The target was a multi-ubiquitin domain-containing protein from Actinomycetes.

Target sequence, possibly a single domain of the protein: MELEMSDTGRTEHTVQITIDGRPFQVEPGHHLTAAVLLELAGLDPSGYDLAEIRGQGEIVKFEDAEIVTVRPRKKFVSIRQVAPVA

Starting minibinder sequence: PLSEEDRNIIRQILEKFRREGRSLRVEYRDRDGDRSRFTFRDMDEATLYQAAQAVLRLMARERAAAQ

All structures and effects described here were computed by a prediction model, not measured, and real binding may differ.

## Design 1: Arg37→Gln and Glu62→Leu

The starting binder, which served as the current lead, received Arg37→Gln in its second strand and Glu62→Leu in its second helix. Arg37 had only grazed target Gln56 and Gly57, whereas Glu62 had formed a salt bridge with target Lys75. The predicted effect was negative, and neither change was kept. Gln37 remained peripheral, Leu62 hardly reached Lys75, and binder Phe38 lost contact with target Gly57. The missing charge pair was the likeliest cause, although the changes were not separated.

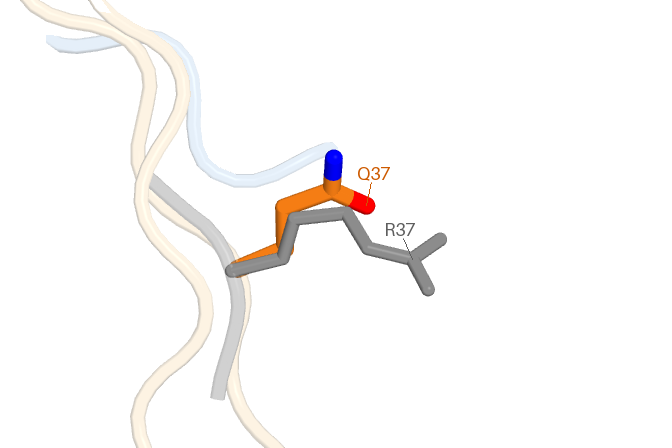
Arg37→Gln, with no target residue near enough to draw; close-ups show old side chains in gray, new ones in orange and target residues in blue. In every panel, a dashed line is a polar contact in that particular model; the text counts only contacts that most of the models share.

## Design 2: Phe38→Thr and Leu58→Val

Phe38→Thr shortened a strand residue that lay against target Gly57, and Leu58→Val shortened a helix residue that met target Asp20 and Val77. Predicted binding was much weaker, and the pair was dropped. The binder could not be placed reliably, so no contacts explained the result. Valine's modest helix propensity or the loss of aromatic bulk may have contributed.

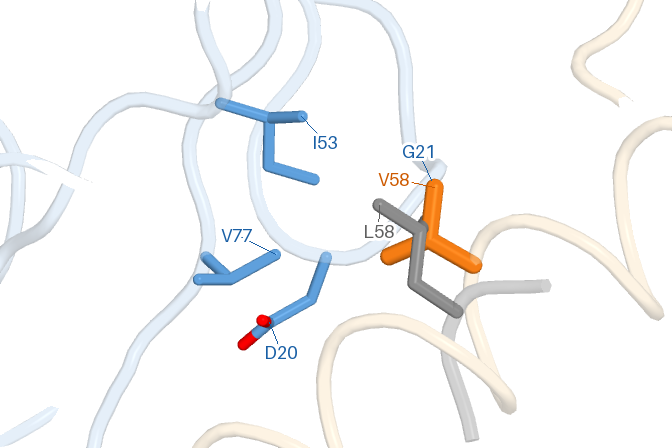
Leu58→Val beside target Asp20, Gly21, Ile53 and Val77.

## Design 3: Phe38→Leu and Glu62→Trp

Phe38→Leu replaced the ring next to target Gly57, while Glu62→Trp replaced the acidic partner of target Lys75. Together they were expected to hurt badly and were discarded. No dependable bound arrangement emerged, and this design alone could not show which change was responsible.

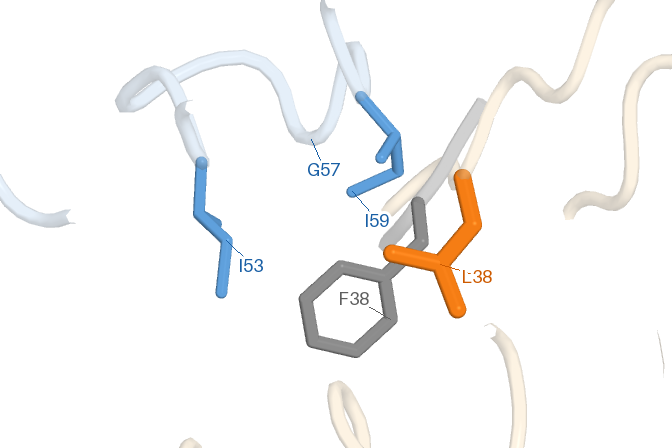
Phe38→Leu with target Ile53, Gly57 and Ile59.

## Design 4: Ala46→Ile

Ala46→Ile enlarged a side chain early in the binder's second helix, where alanine rested on target Val82. Predicted binding was essentially unchanged, so alanine stayed. Isoleucine met the same valine and found no new partner, suggesting that the site had room for extra hydrophobic bulk but little use for it.

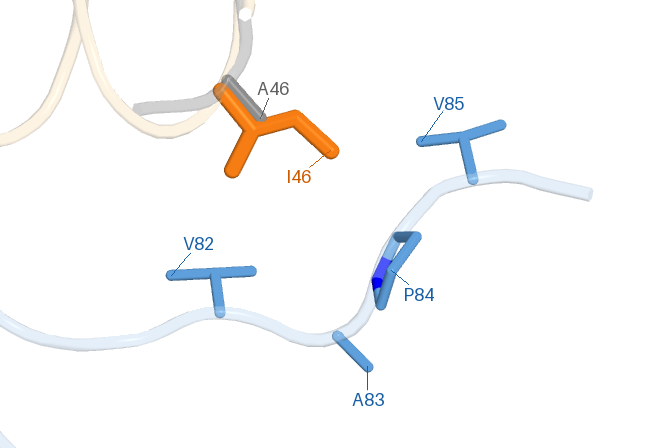
Ala46→Ile near target Val82, Ala83, Pro84 and Val85.

## Design 5: Thr47→Ser

Thr47→Ser removed a methyl group from a helix residue that leaned on target Lys61. The change was predicted to weaken binding and was not retained. Ser47 formed a hydrogen bond to Lys61 in place of the packing contact. That bond, which would have to compete with water, apparently did not repay the loss.

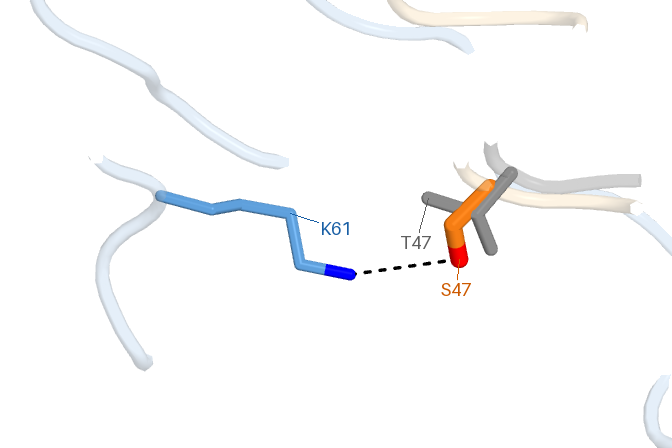
Thr47→Ser next to target Lys61.

## Design 6: Glu62→Trp

Glu62→Trp was made alone, again replacing the glutamate paired with target Lys75. The predicted effect was strongly negative, and Glu62 stayed. The modelled complex was too uncertain for contacts to be read, but this change was evidently sufficient for a loss like that in design 3. Removing the charge, introducing a bulky ring, or both could have been the cause.

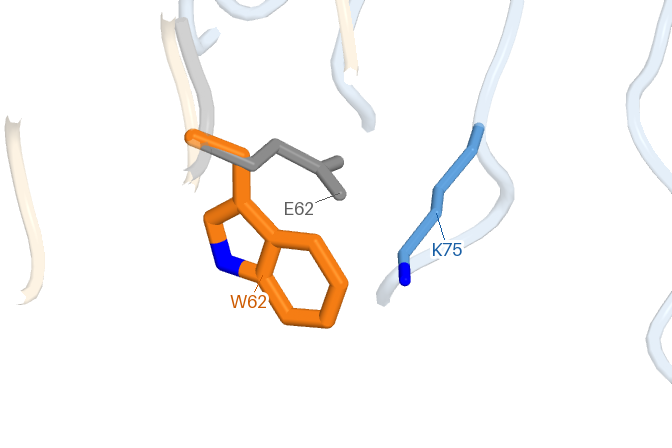
Glu62→Trp and target Lys75.

## Design 7: Leu58→Ala

Leu58→Ala cut the side chain touching target Asp20 and Val77 down to a methyl group. Predicted binding was stronger, and this design became the current lead. Ala58 still touched Asp20 but no longer reached Val77. Farther along the helix, binder Glu62 gained a hydrogen bond to target Thr18, and binder Arg61 settled against target Arg22 despite their like charges. A small, helix-favoring residue probably let this end of the helix sit closer to the target.

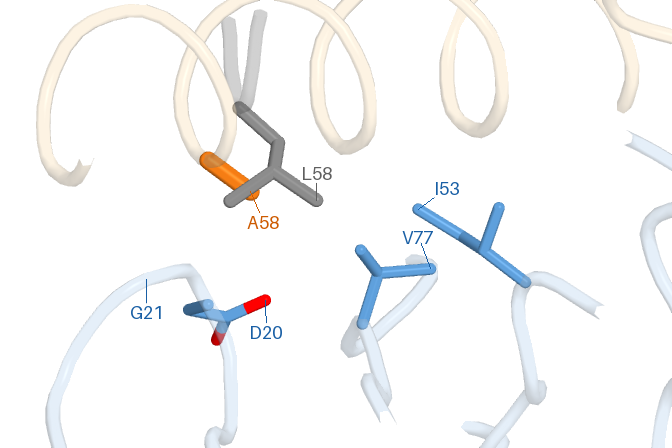
Leu58→Ala among target Asp20, Gly21, Ile53 and Val77.

## Design 8: Phe38→Leu and Ala58→His

Phe38→Leu was combined with Ala58→His. In the current lead, Phe38 contacted target Ile53 and Ala58 contacted target Asp20. The pair was expected to hurt and was set aside. Leu38 only brushed the target, while His58 hydrogen-bonded to the backbone of target Gly21 and pressed against Ile53, Lys75 and Val77. However, the contacts that binder Arg61 and Glu62 had gained in design 7 disappeared, consistent with a larger residue displacing the helix end.

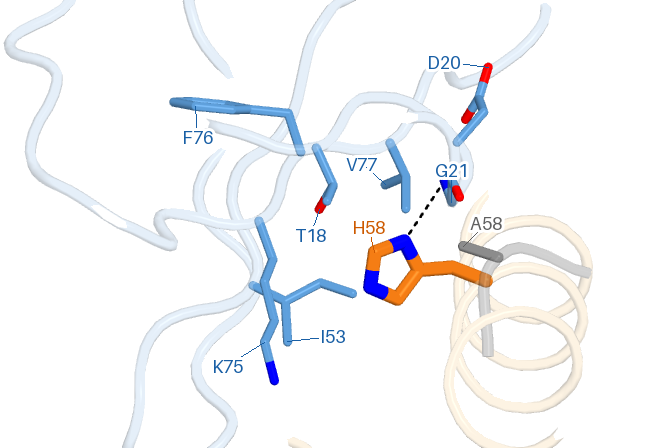
Ala58→His with nearby target residues, including Gly21, Ile53, Lys75 and Val77.

## Design 9: Met43→Tyr and Thr47→Ile

Met43→Tyr altered a loop residue lying on target Ile59 and Lys61, and Thr47→Ile altered one that now only skimmed target Lys61, Ile79 and Val82. The changes were predicted to weaken binding greatly, and both were rejected. Without a trustworthy model of the complex, crowding around Lys61 by the larger side chains remained only a possibility.

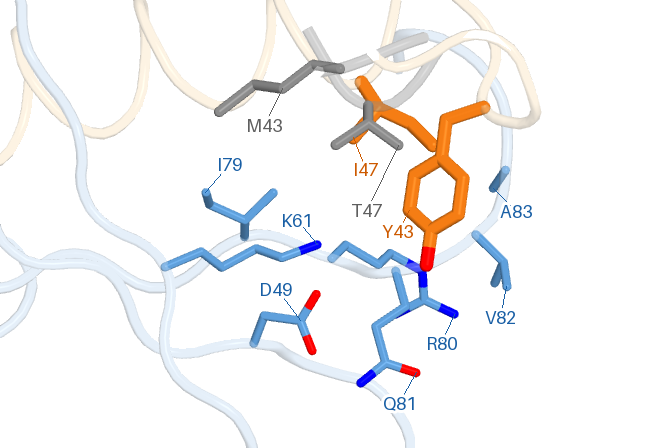
Met43→Tyr and Thr47→Ile near target Asp49, Lys61, Ile79 and Val82.

## Design 10: Thr39→Arg and Gln50→Lys

Thr39→Arg and Gln50→Lys each added positive charge. Thr39 had made backbone hydrogen bonds with target Gly57 and Ile59 and touched Glu58, while Gln50 had rested on target Arg80 and Val82. Predicted binding was weaker, and the current lead stood. Arg39 preserved the backbone pairing but lost the Glu58 contact. Lys50 gave up its packing and sat near the positive Arg80, making repulsion a plausible contributor.

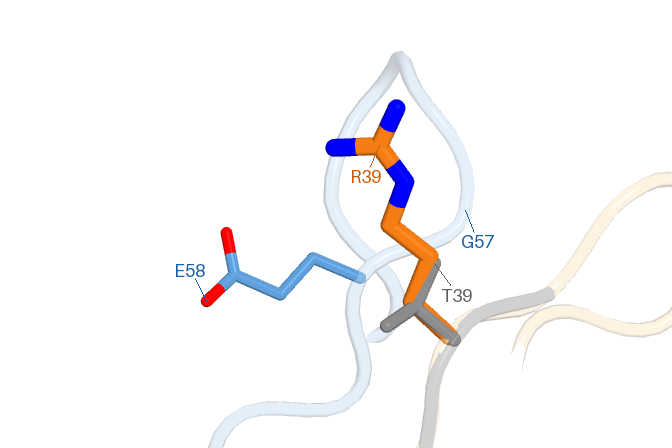
Thr39→Arg alongside target Gly57 and Glu58.

## Design 11: Ala58→Arg and Glu62→Asp

Ala58→Arg put a long, basic side chain beside target Asp20. Glu62→Asp shortened the acid that engaged target Thr18, Gly21 and Lys75. The predicted effect was large and negative, so neither was carried forward. The binder's placement became unreliable. Arginine may have been too bulky despite the nearby opposite charge, or aspartate too short to reach glutamate's partners.

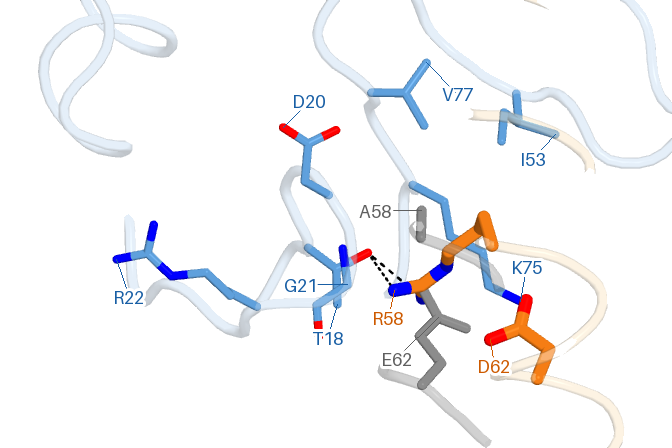
Ala58→Arg and Glu62→Asp with target residues including Thr18, Asp20, Gly21 and Lys75.

## Design 12: Phe38→Leu and Thr47→Glu

Phe38→Leu removed the ring touching target Ile53, and Thr47→Glu placed an acid where threonine had grazed target Lys61, Ile79 and Val82. The combination was predicted to strengthen binding, and both changes entered the current lead.

Glu47 formed a salt bridge with Lys61, although it also approached the negative target Asp49. Leu38 made little contact, but binder Val55 gained packing against target Ile59 and Val77 as binder Met43 left Ile59. The salt bridge was a likely source of the gain, with the repacking a possible contributor; neither change was tested alone.

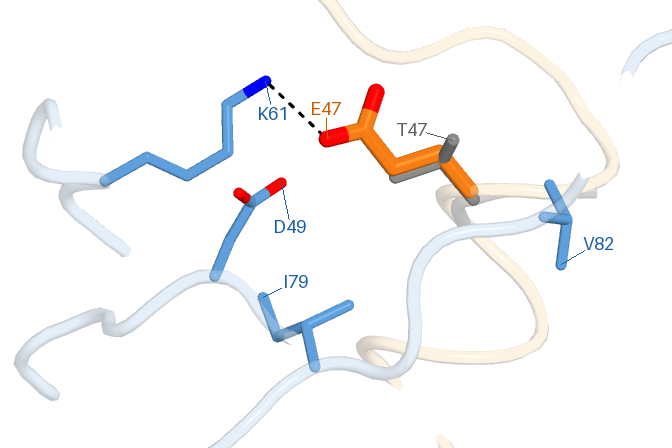
Thr47→Glu among target Asp49, Lys61, Ile79 and Val82.

## Design 13: Pro1→Ser and Thr39→Arg

Pro1→Ser changed the binder's first residue, which had no lasting target contact, and Thr39→Arg revisited the strand position paired with target Gly57 and Ile59. The predicted effect was neutral, and the changes were not adopted. Ser1 found no stable partner. Arg39 again held the backbone bonds without touching target Glu58, and binder Arg37 gained a hydrogen bond to target Gln56. This tolerance pointed to Gln50→Lys as the likelier liability in design 10.

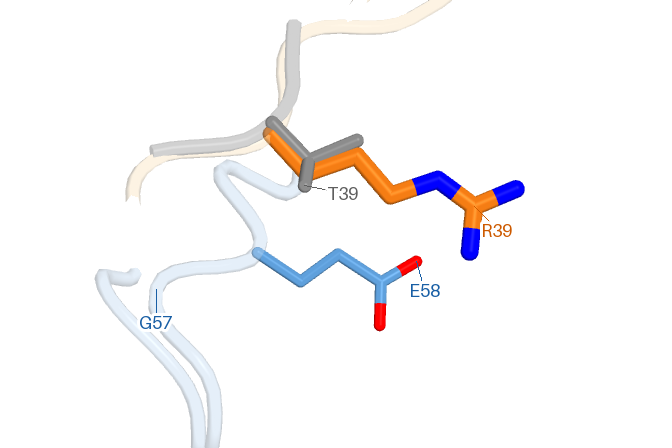
Thr39→Arg beside target Gly57 and Glu58.

## Design 14: Phe40→Tyr and Arg61→Lys

Phe40→Tyr added a hydroxyl to the ring lying on target Ile59, and Arg61→Lys replaced the side chain against target Gly21 and Arg22. These chemically conservative changes were expected to hurt severely and were dropped. No credible complex was obtained. Burying a hydroxyl could have been costly, as could losing arginine's broad hydrogen-bonding group, but the two could not be distinguished.

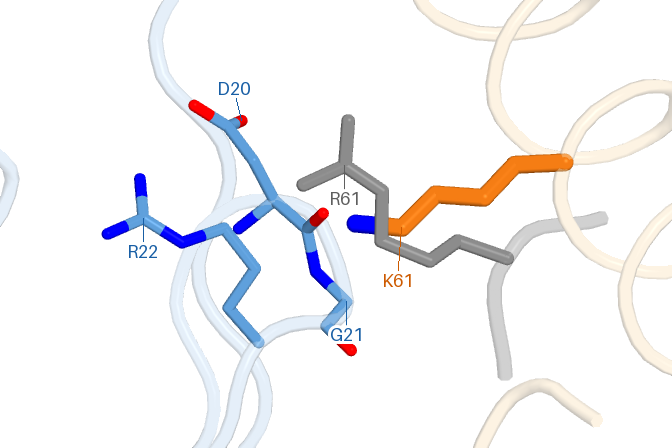
Arg61→Lys laid onto the earlier design's pose, with target Asp20, Gly21 and Arg22.

## Design 15: Arg37→Glu and Phe40→Leu

Arg37→Glu reversed a charge at the fringe of target Gln56 and Gly57, while Phe40→Leu removed the ring contacting target Ile59. Predicted binding was far weaker, leaving the current lead in place. The binding geometry was again unresolved. Sharing this result with design 14 suggested a need for Phe40, although a second change was present each time.

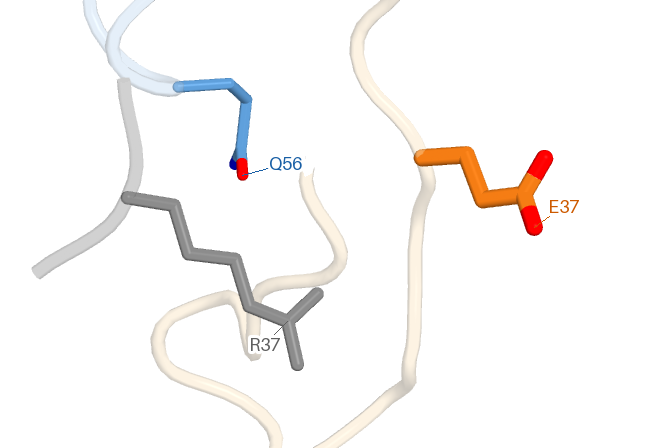
Arg37→Glu overlaid on the earlier design's pose, near target Gln56.

## Design 16: Ala58→Glu

Ala58→Glu was the only change, at the position touching target Asp20. It was predicted to weaken binding sharply, and alanine was retained. The new glutamate hydrogen-bonded to the backbone of target Gly21 and contacted Ile53 and Val77, while binder Leu38 met target Gly57. In exchange, binder Glu62 lost target Thr18 and Gly21, and binder Val55 lost Val77. As with histidine, added bulk seemed to cost neighboring contacts, and an acid near Asp20 may have compounded the penalty.

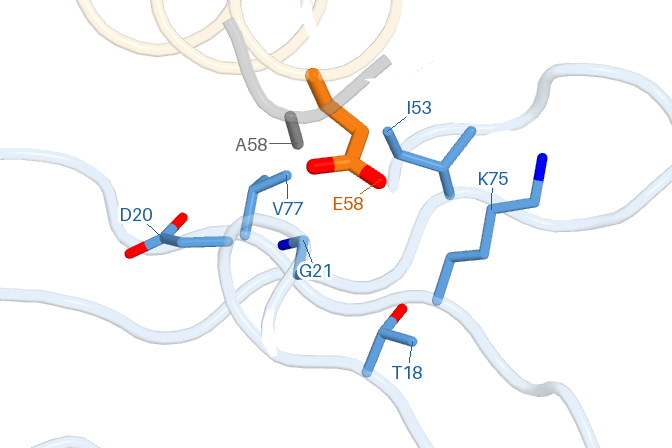
Ala58→Glu surrounded by target Thr18, Asp20, Gly21, Ile53, Lys75 and Val77.

## Design 17: Leu24→Ile and Ser36→Gln

Leu24→Ile and Ser36→Gln lay in the binder's first and second strands, where neither original residue consistently touched the target. The predicted effect was positive, and this design became the current lead. The new residues made no steady target contact either, so the interface did not explain the gain. Better support of the binder's own sheet was one possibility, since isoleucine favors strands.

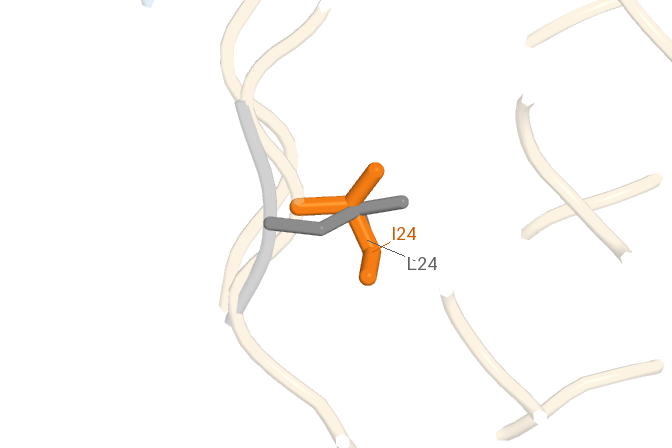
Leu24→Ile, with no target residue close enough to be shown.

## Design 18: Gln50→Arg and Ala58→Thr

Gln50→Arg and Ala58→Thr enlarged helix residues that touched target Val82 and Asp20, respectively. They were expected to hurt, and neither was kept. Arg50 lay near the like-charged target Arg80. Thr58 reached target Val77 as well as Asp20, but binder Val55 lost Val77, binder Glu62 lost target Gly21, and the backbone of binder Asp42 lost its hydrogen bond to target Lys61. Repulsion and crowding were both plausible causes.

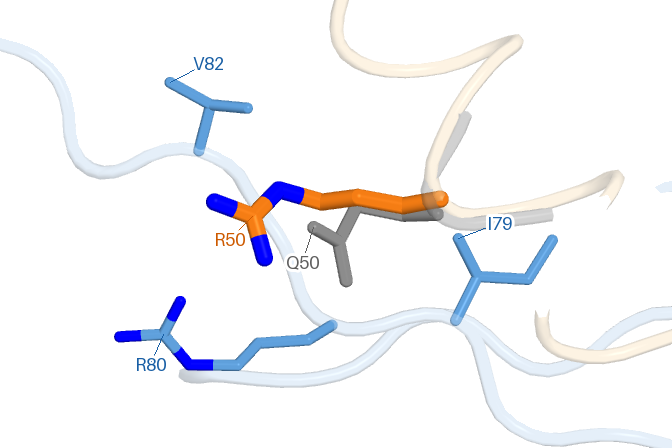
Gln50→Arg near target Ile79, Arg80 and Val82.

## Design 19: Thr39→Asn and Ala46→Ile

Thr39→Asn changed the residue running alongside target Gly57, Glu58 and Ile59, and Ala46→Ile changed the one on target Val82. Predicted binding stayed about the same, and the current lead was retained. Asn39 kept the backbone bonds but not the Glu58 contact, and Ile46 still met Val82. Binder Ala54 gained contact with target Val77, while binder Val55 lost Ile59. Both changed positions again appeared permissive.

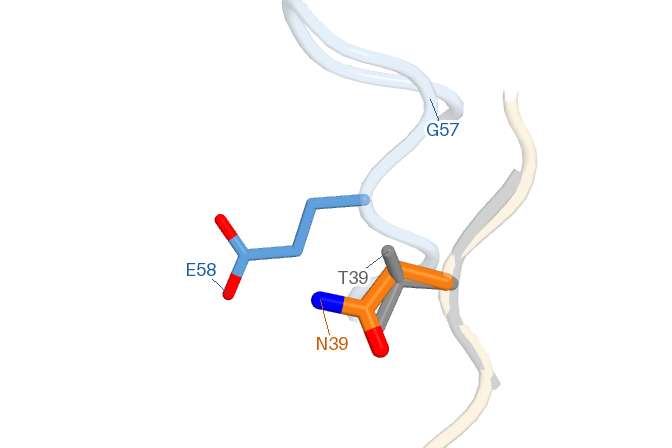
Thr39→Asn with target Gly57 and Glu58.

## Overall result

Design 17 was the best overall, with much stronger predicted binding than the starting binder and a confidently modelled interface. It carried Leu24→Ile, Ser36→Gln, Phe38→Leu, Thr47→Glu and Leu58→Ala.

Final sequence: PLSEEDRNIIRQILEKFRREGRSIRVEYRDRDGDRQRLTFRDMDEAELYQAAQAVLRAMARERAAAQ

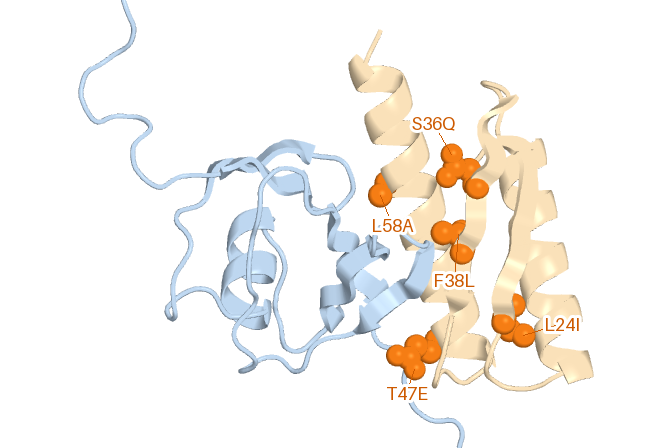
The final complex, with the target in pale blue, the binder in pale orange and side chains that differ from the start as orange spheres.

## What the predictions favored

The predictions favored a binder that paired one strand with target Gly57 and Ile59 and laid a helix across the adjacent surface. The pairing used the backbone of binder position 39, where threonine, arginine and asparagine all appeared acceptable. Hydrophobic contact came from binder Phe40 on target Ile59, Ala51 on target Ile79, and Val55 on target Ile53, Ile59 and Val77. Phe40 seemed worth preserving, positions 51 and 55 were never varied, and position 46 accepted alanine or isoleucine.

Along the helix, the preferred pattern was alanine at position 58, with glutamates at 47 and 62 facing target Lys61 and Lys75. Single changes supported Ala58 and Glu62, whereas Glu47 was introduced only together with Leu38. The predictions argued against replacing Glu62 and, more tentatively, against positive charge at position 50 near target Arg80. They also disfavored larger residues at position 58, even those that made additional contacts of their own.